Mutating a minibinder against an ACB domain-containing protein

The target is an ACB domain-containing protein, named for the acyl-CoA-binding fold.

Target sequence: MSEEISAQLKNEFNETSELAKSLPIGVTNQEKLQLYAHFKQANEGDINTDRPGMMDFAGKAKWDEWNKLKGMSKQAAMEKYIQVYKDLKAKYVKD

Starting binder, 70 residues: SERVERIAQVLDDIQEDMSAELEYLEQQLAAAERGDGRRARELRRQIRALRRVIRVHQRVSRRIIRALRQ

The site on the target combines helical residues (Asn29, Lys32, Leu33, Phe57, Ala58, Lys60 and Ala61) with loop residues (Ile25, Gly26, Val27, Arg51 and Met55). The binder meets it with two helices, chiefly the first. All structures and outcomes here come from computation, and none has been measured. Each step mutates the working design, the best so far, and is compared with it.

Step 1. Problem: Binder Arg6, in the first helix, rests against target Ile25. What does R6Y do? Solution: Computed binding goes up, and R6Y enters the working design. Tyr6 keeps the Ile25 contact, while binder Gln9 gains hydrogen bonds to the backbone of target Gly26 and Val27. Removing the long, positive arginine may help this end of the helix settle against the loop.

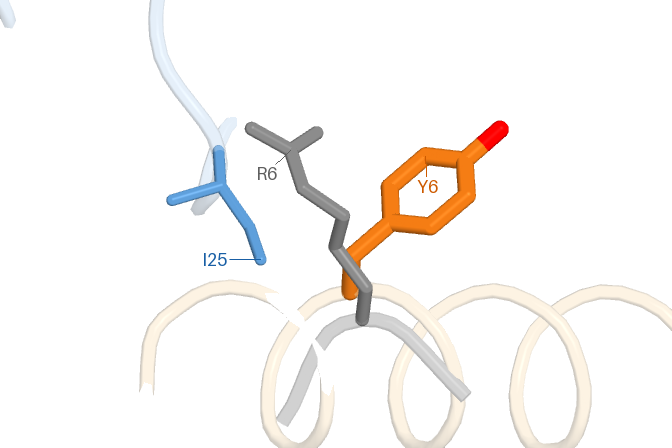
R6Y beside target Ile25, with the old side chain gray, the new one orange and target residues blue. Here and below, any dashes link polar atoms that lie close in one sampled model; the text counts only contacts that most of the models share.

Step 2. Problem: Binder Glu2, at the start of the first helix, only grazes target Ile25. How does E2Y fare? Solution: Computed binding stays about level, and Glu2 is kept. The tyrosine also just brushes Ile25, so this position probably lies too far out to matter much.

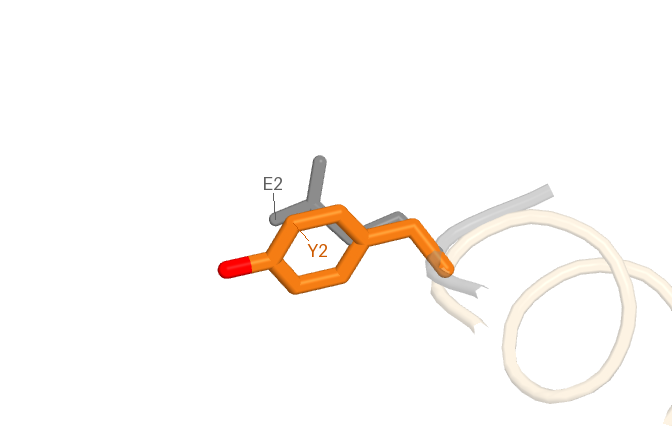
E2Y, with no target residue close enough to be drawn.

Step 3. Problem: One turn along, binder Glu5 also makes glancing contact with target Ile25. What follows from E5Y? Solution: Computed binding goes down, so the mutation is dropped. Tyr5 skims target Ile25 and Gly26, but binder Gln9 loses its bond to Gly26 and binder Asp17 loses contact with target Ala58. The bulky ring may nudge the helix out of position.

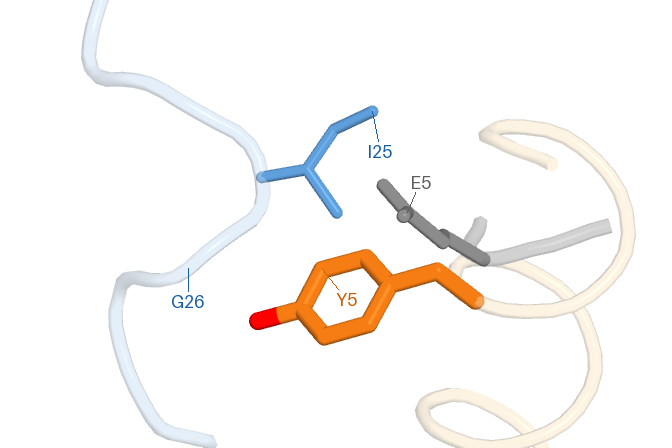
E5Y with target Ile25 and Gly26.

Step 4. Problem: In the first helix, Glu5 grazes target Ile25, Gln9 bonds to the target's loop backbone, and Glu21 lies against target Phe57 and forms salt bridges with target Arg51 and Lys60. What happens with E5D, Q9L and E21H together? Solution: Computed binding falls sharply, and all three are discarded. The binder has no reliable predicted placement. Leucine's side chain cannot form hydrogen bonds and histidine lacks the negative charge for those salt bridges, but no single mutation can be blamed.

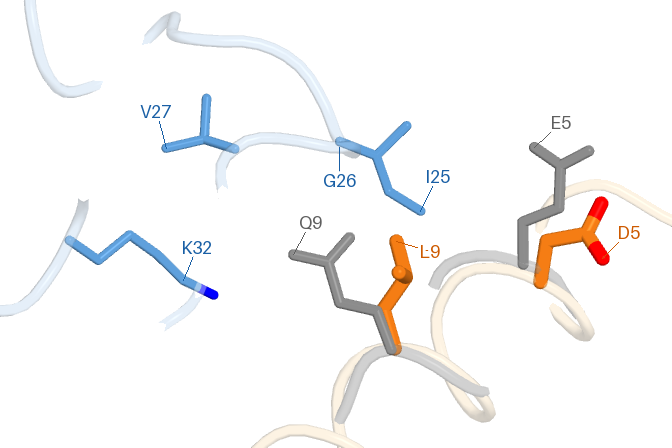
Q9L and E5D laid onto the earlier pose, with target Ile25, Gly26, Val27 and Lys32.

Step 5. Problem: Binder Met18 and Tyr24, in the first helix, touch target Phe57 and Arg51 respectively, and Val53, in the second, touches target Met55. What do M18D, Y24N and V53L do together? Solution: The set is rejected because computed binding drops steeply, leaving the docking uncertain. Swapping two large side chains for short polar ones plausibly strips away packing surface, though the three effects cannot be separated.

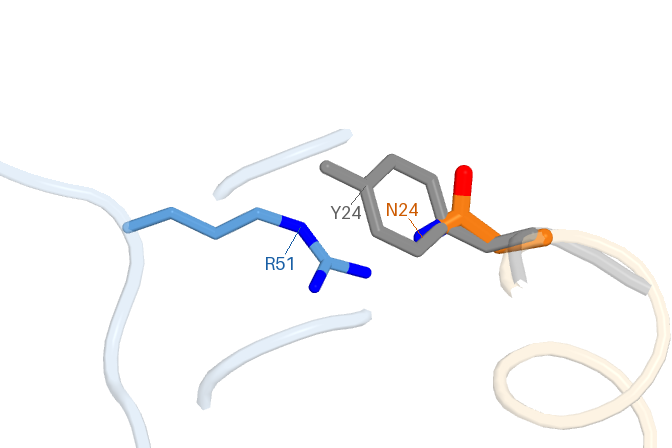
Y24N laid onto the earlier pose, with target Arg51.

Step 6. Problem: Binder Tyr24 lies against target Arg51. What is the effect of Y24E alone? Solution: Computed binding goes far down, with no dependable pose, and Tyr24 stays. Glutamate could in principle pair with arginine, but a broad ring probably suits its flat guanidinium group better here. An acid might also be repelled by nearby target Asp64.

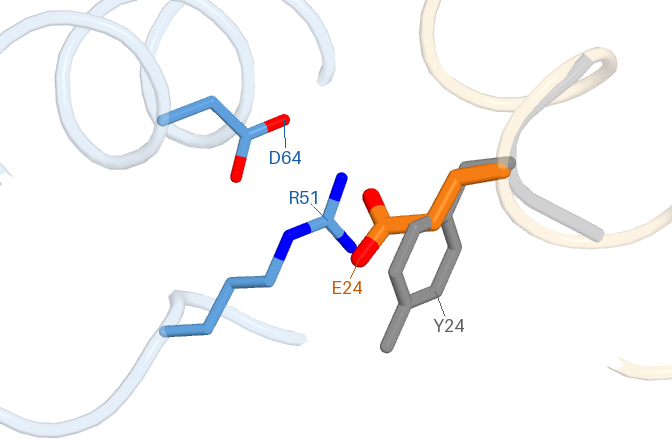
Y24E laid onto the earlier pose, with target Arg51 and Asp64.

Step 7. Problem: Binder Gln9 hydrogen-bonds to the backbone of target Gly26 and Val27. How does Q9E, of nearly the same shape, compare? Solution: It brings a large fall in computed binding and is set aside. The complex can no longer be modelled with confidence. Glutamine's amide can donate hydrogen bonds to backbone carbonyls and charged glutamate cannot, which is a likely explanation.

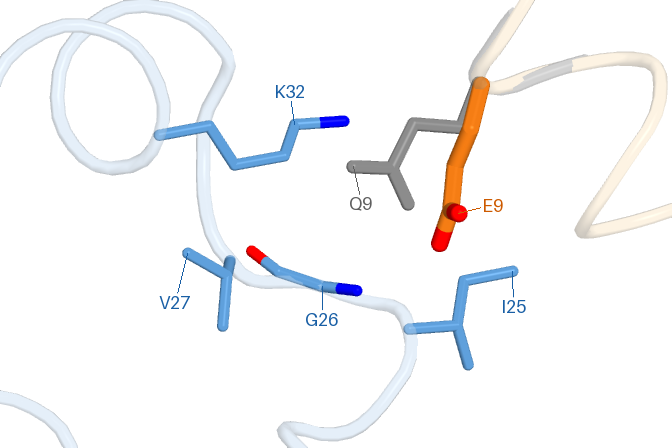
Q9E laid onto the earlier pose, with target Ile25, Gly26, Val27 and Lys32.

Step 8. Problem: Binder Asp17, midway along the first helix, hydrogen-bonds to target Asn29 and touches target Phe57 and Ala58. What does D17N do? Solution: Computed binding goes up, and D17N joins R6Y in the working design. Asn17 retains the Asn29 bond and the Phe57 contact, though not the one with Ala58. Since it gains no contact, the benefit may be that a neutral amide is easier to bury than a charge in this largely nonpolar spot.

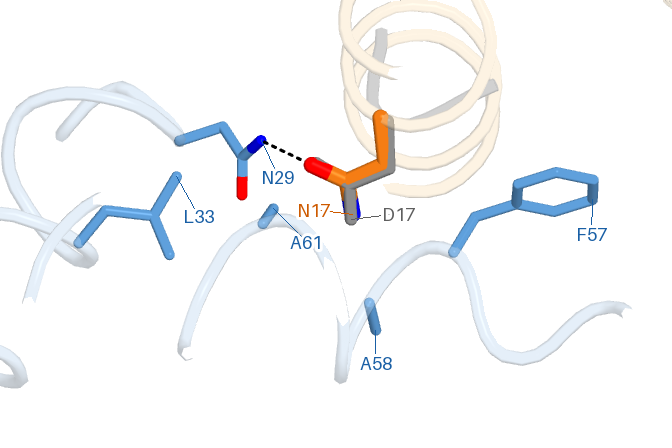
D17N with target Asn29, Leu33, Phe57, Ala58 and Ala61.

Step 9. Problem: Binder Glu5 brushes target Ile25, Glu16 rests on target Asn29, and Leu50, in the second helix, meets target Phe57. What comes of shortening all three with E5A, E16D and L50V? Solution: Computed binding rises, and all three are carried forward. Ala5 still grazes Ile25, Asp16 touches Asn29 only lightly, and Val50 holds on to Phe57. Binder Asn17 now reaches target Ala61. Smaller side chains may allow a closer fit, but the credit belongs to the group.

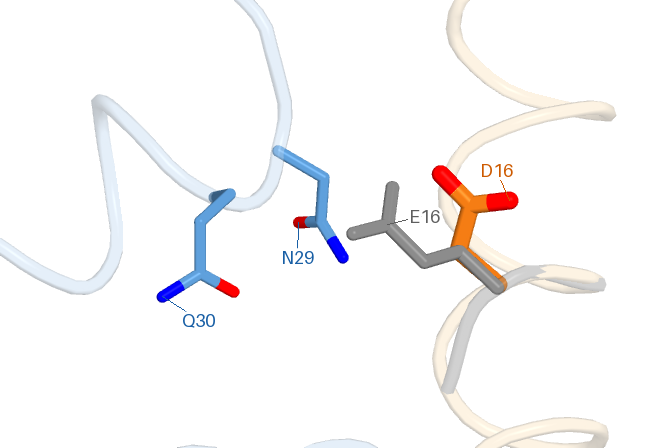
E16D with target Asn29 and Gln30.

Step 10. Problem: Binder Val50 sits against target Phe57. What happens when V50A shortens it again? Solution: Computed binding goes down, so Val50 remains. Ala50 makes no lasting contact with the target, and binder Gln9 loses its bond to target Gly26. A lone methyl group seems too short to reach the ring that both leucine and valine touch.

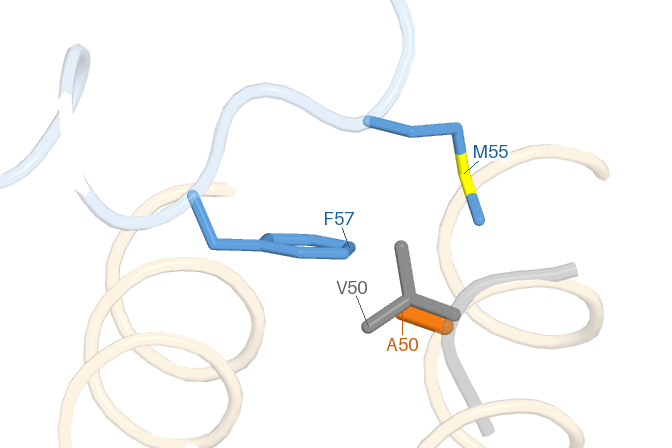
V50A with target Met55 and Phe57.

Step 11. Problem: Binder Ala49, in the second helix, is only just in contact with target Met55. What does A49L change? Solution: There is little change in computed binding, and the working design keeps Ala49. Leucine does make fuller contact with Met55, but this nonpolar pairing at the edge of the site appears to add little.

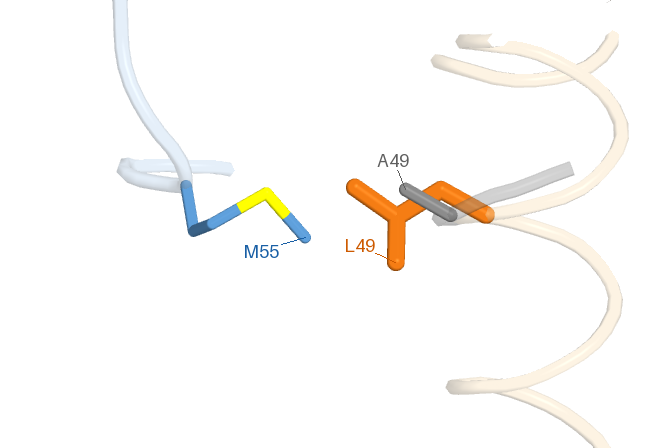
A49L with target Met55.

Step 12. Problem: Binder Tyr6 leans on target Ile25. How does the acidic replacement Y6E fare? Solution: Computed binding is roughly unchanged, and Tyr6 stays. Glu6 still lies against Ile25, presumably through its methylene groups, although binder Gln9 loses its bond to target Gly26. Neither a ring at this position nor that one bond seems essential.

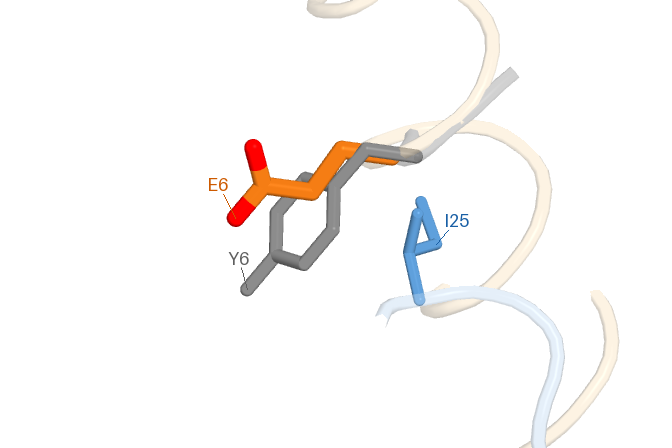
Y6E with target Ile25.

Step 13. Problem: Binder Asp16 lightly touches target Asn29. What does D16E, restoring the original residue, do? Solution: Computed binding holds steady, so Asp16 is retained. Glu16 lies more fully against Asn29 and adds a hydrogen bond to target Gln30, to no clear advantage. Either acid serves, suggesting that E16D was not the main source of the gain in step 9.

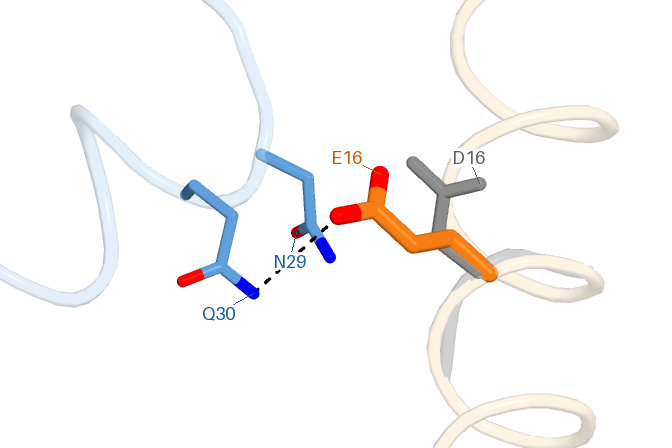
D16E with target Asn29 and Gln30.

Step 14. Problem: Binder Glu23, in the first helix, has no consistent contact with the target. What is the result of E23F? Solution: Computed binding plunges, no trustworthy pose emerges, and the mutation is left out. Interface contacts do not explain this. An exposed phenylalanine, or the loss of a surface charge, might disturb the binder itself, but that is a guess.

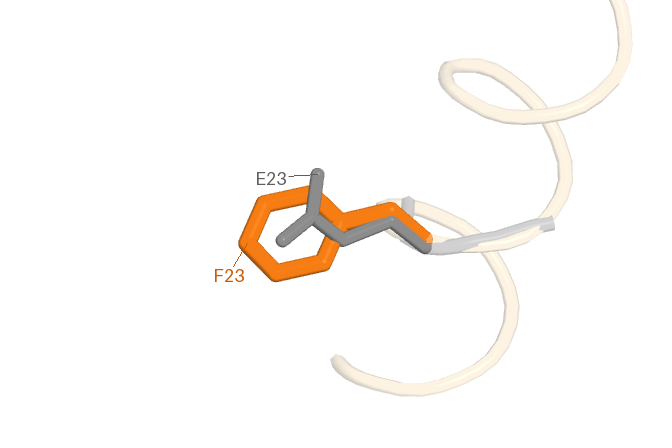
E23F laid onto the earlier pose, with no target residue close enough to be drawn.

Step 15. Problem: The ring of binder Tyr6 adjoins target Ile25. How does the aliphatic Y6L compare? Solution: Computed binding comes out about the same, and the working design is unchanged. Leu6 makes the same contact, as expected if Ile25 simply needs some hydrocarbon surface beside it.

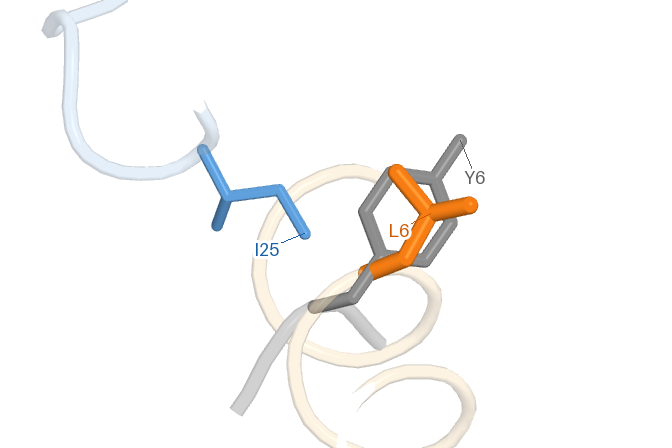
Y6L with target Ile25.

Step 16. Problem: Binder Asp16 sits at the fringe of target Asn29. What happens when D16N removes its charge? Solution: Computed binding goes down, and Asp16 stays. Asn16 grazes Asn29 much as before, but binder Gln9 loses its bond to target Gly26. Because both acids do better, negative charge probably helps here, perhaps through longer-range attraction to the target's basic residues.

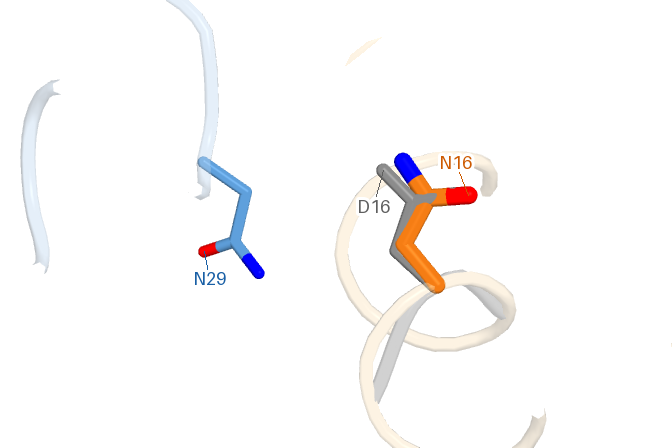
D16N with target Asn29.

Step 17. Problem: Binder Tyr6, against target Ile25, carries a hydroxyl group. What does removing it with Y6F do? Solution: Computed binding hardly moves, and Tyr6 is kept. Phe6 preserves the Ile25 contact. With four different residues performing alike, the gain in step 1 likely owes more to losing arginine than to acquiring tyrosine.

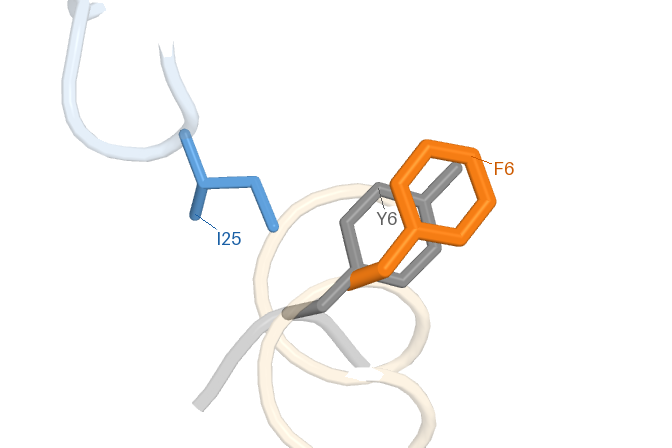
Y6F with target Ile25.

Step 18. Problem: Binder Asp13, in the first helix, touches target Asn29 and forms a salt bridge with target Lys32. Binder Met18 meets target Phe57, and Ala49 brushes target Met55. What do D13A, M18Q and A49R do together? Solution: Computed binding goes down heavily, the binder's placement becomes uncertain, and none is adopted. Losing the salt bridge and putting polar groups beside Phe57 and Met55 could each contribute, but this step cannot tell them apart.

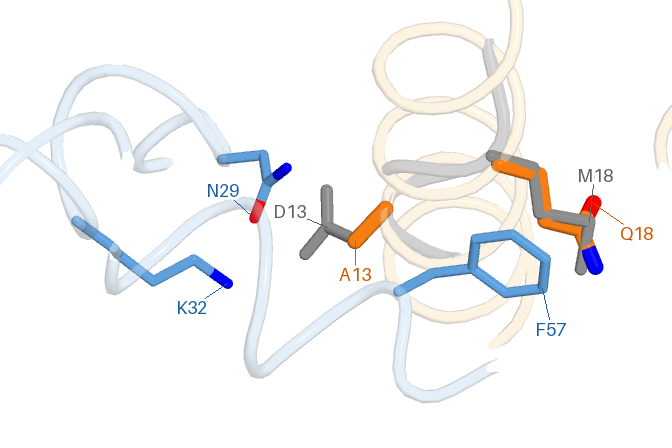
D13A and M18Q laid onto the earlier pose, with target Asn29, Lys32 and Phe57.

The best design overall is the one from step 9, carrying E5A, R6Y, E16D, D17N and L50V. Its computed binding is far above that of the starting binder, and its interface is predicted with confidence.

Final sequence: SERVAYIAQVLDDIQDNMSAELEYLEQQLAAAERGDGRRARELRRQIRAVRRVIRVHQRVSRRIIRALRQ

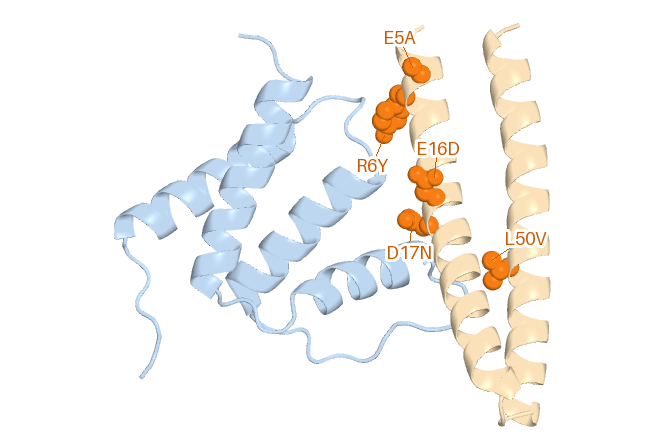
The final complex, with the target pale blue, the binder pale orange and the side chains that differ from the start as orange spheres.

Against this target, the predictions favor a helix that spans the site from the Ile25 loop to Arg51. At the loop, they favor glutamine at binder position 9, bonding to the backbone of target Gly26 and Val27. At the other end, they favor tyrosine at position 24 against target Arg51. In between, they favor a neutral amide at position 17, which in the final model bonds to target Asn29 and touches Phe57, Ala58 and Ala61. Position 16 prefers an acid of either length, and position 50 needs a nonpolar side chain large enough to reach target Phe57, such as valine.

The final interface also uses binder Met18 against target Phe57, Asp13 paired with target Lys32, and Glu21 paired with target Arg51 and Lys60. These look worth keeping, although they are only ever mutated in groups. Position 6 accepts tyrosine, phenylalanine, leucine or glutamate, while extra bulk at positions 2 and 49 brings no predicted gain.

The predictions argue against glutamate at binder positions 9 and 24, aspartate at 17, asparagine at 16, arginine at 6, alanine at 50, tyrosine at 5 and phenylalanine at 23.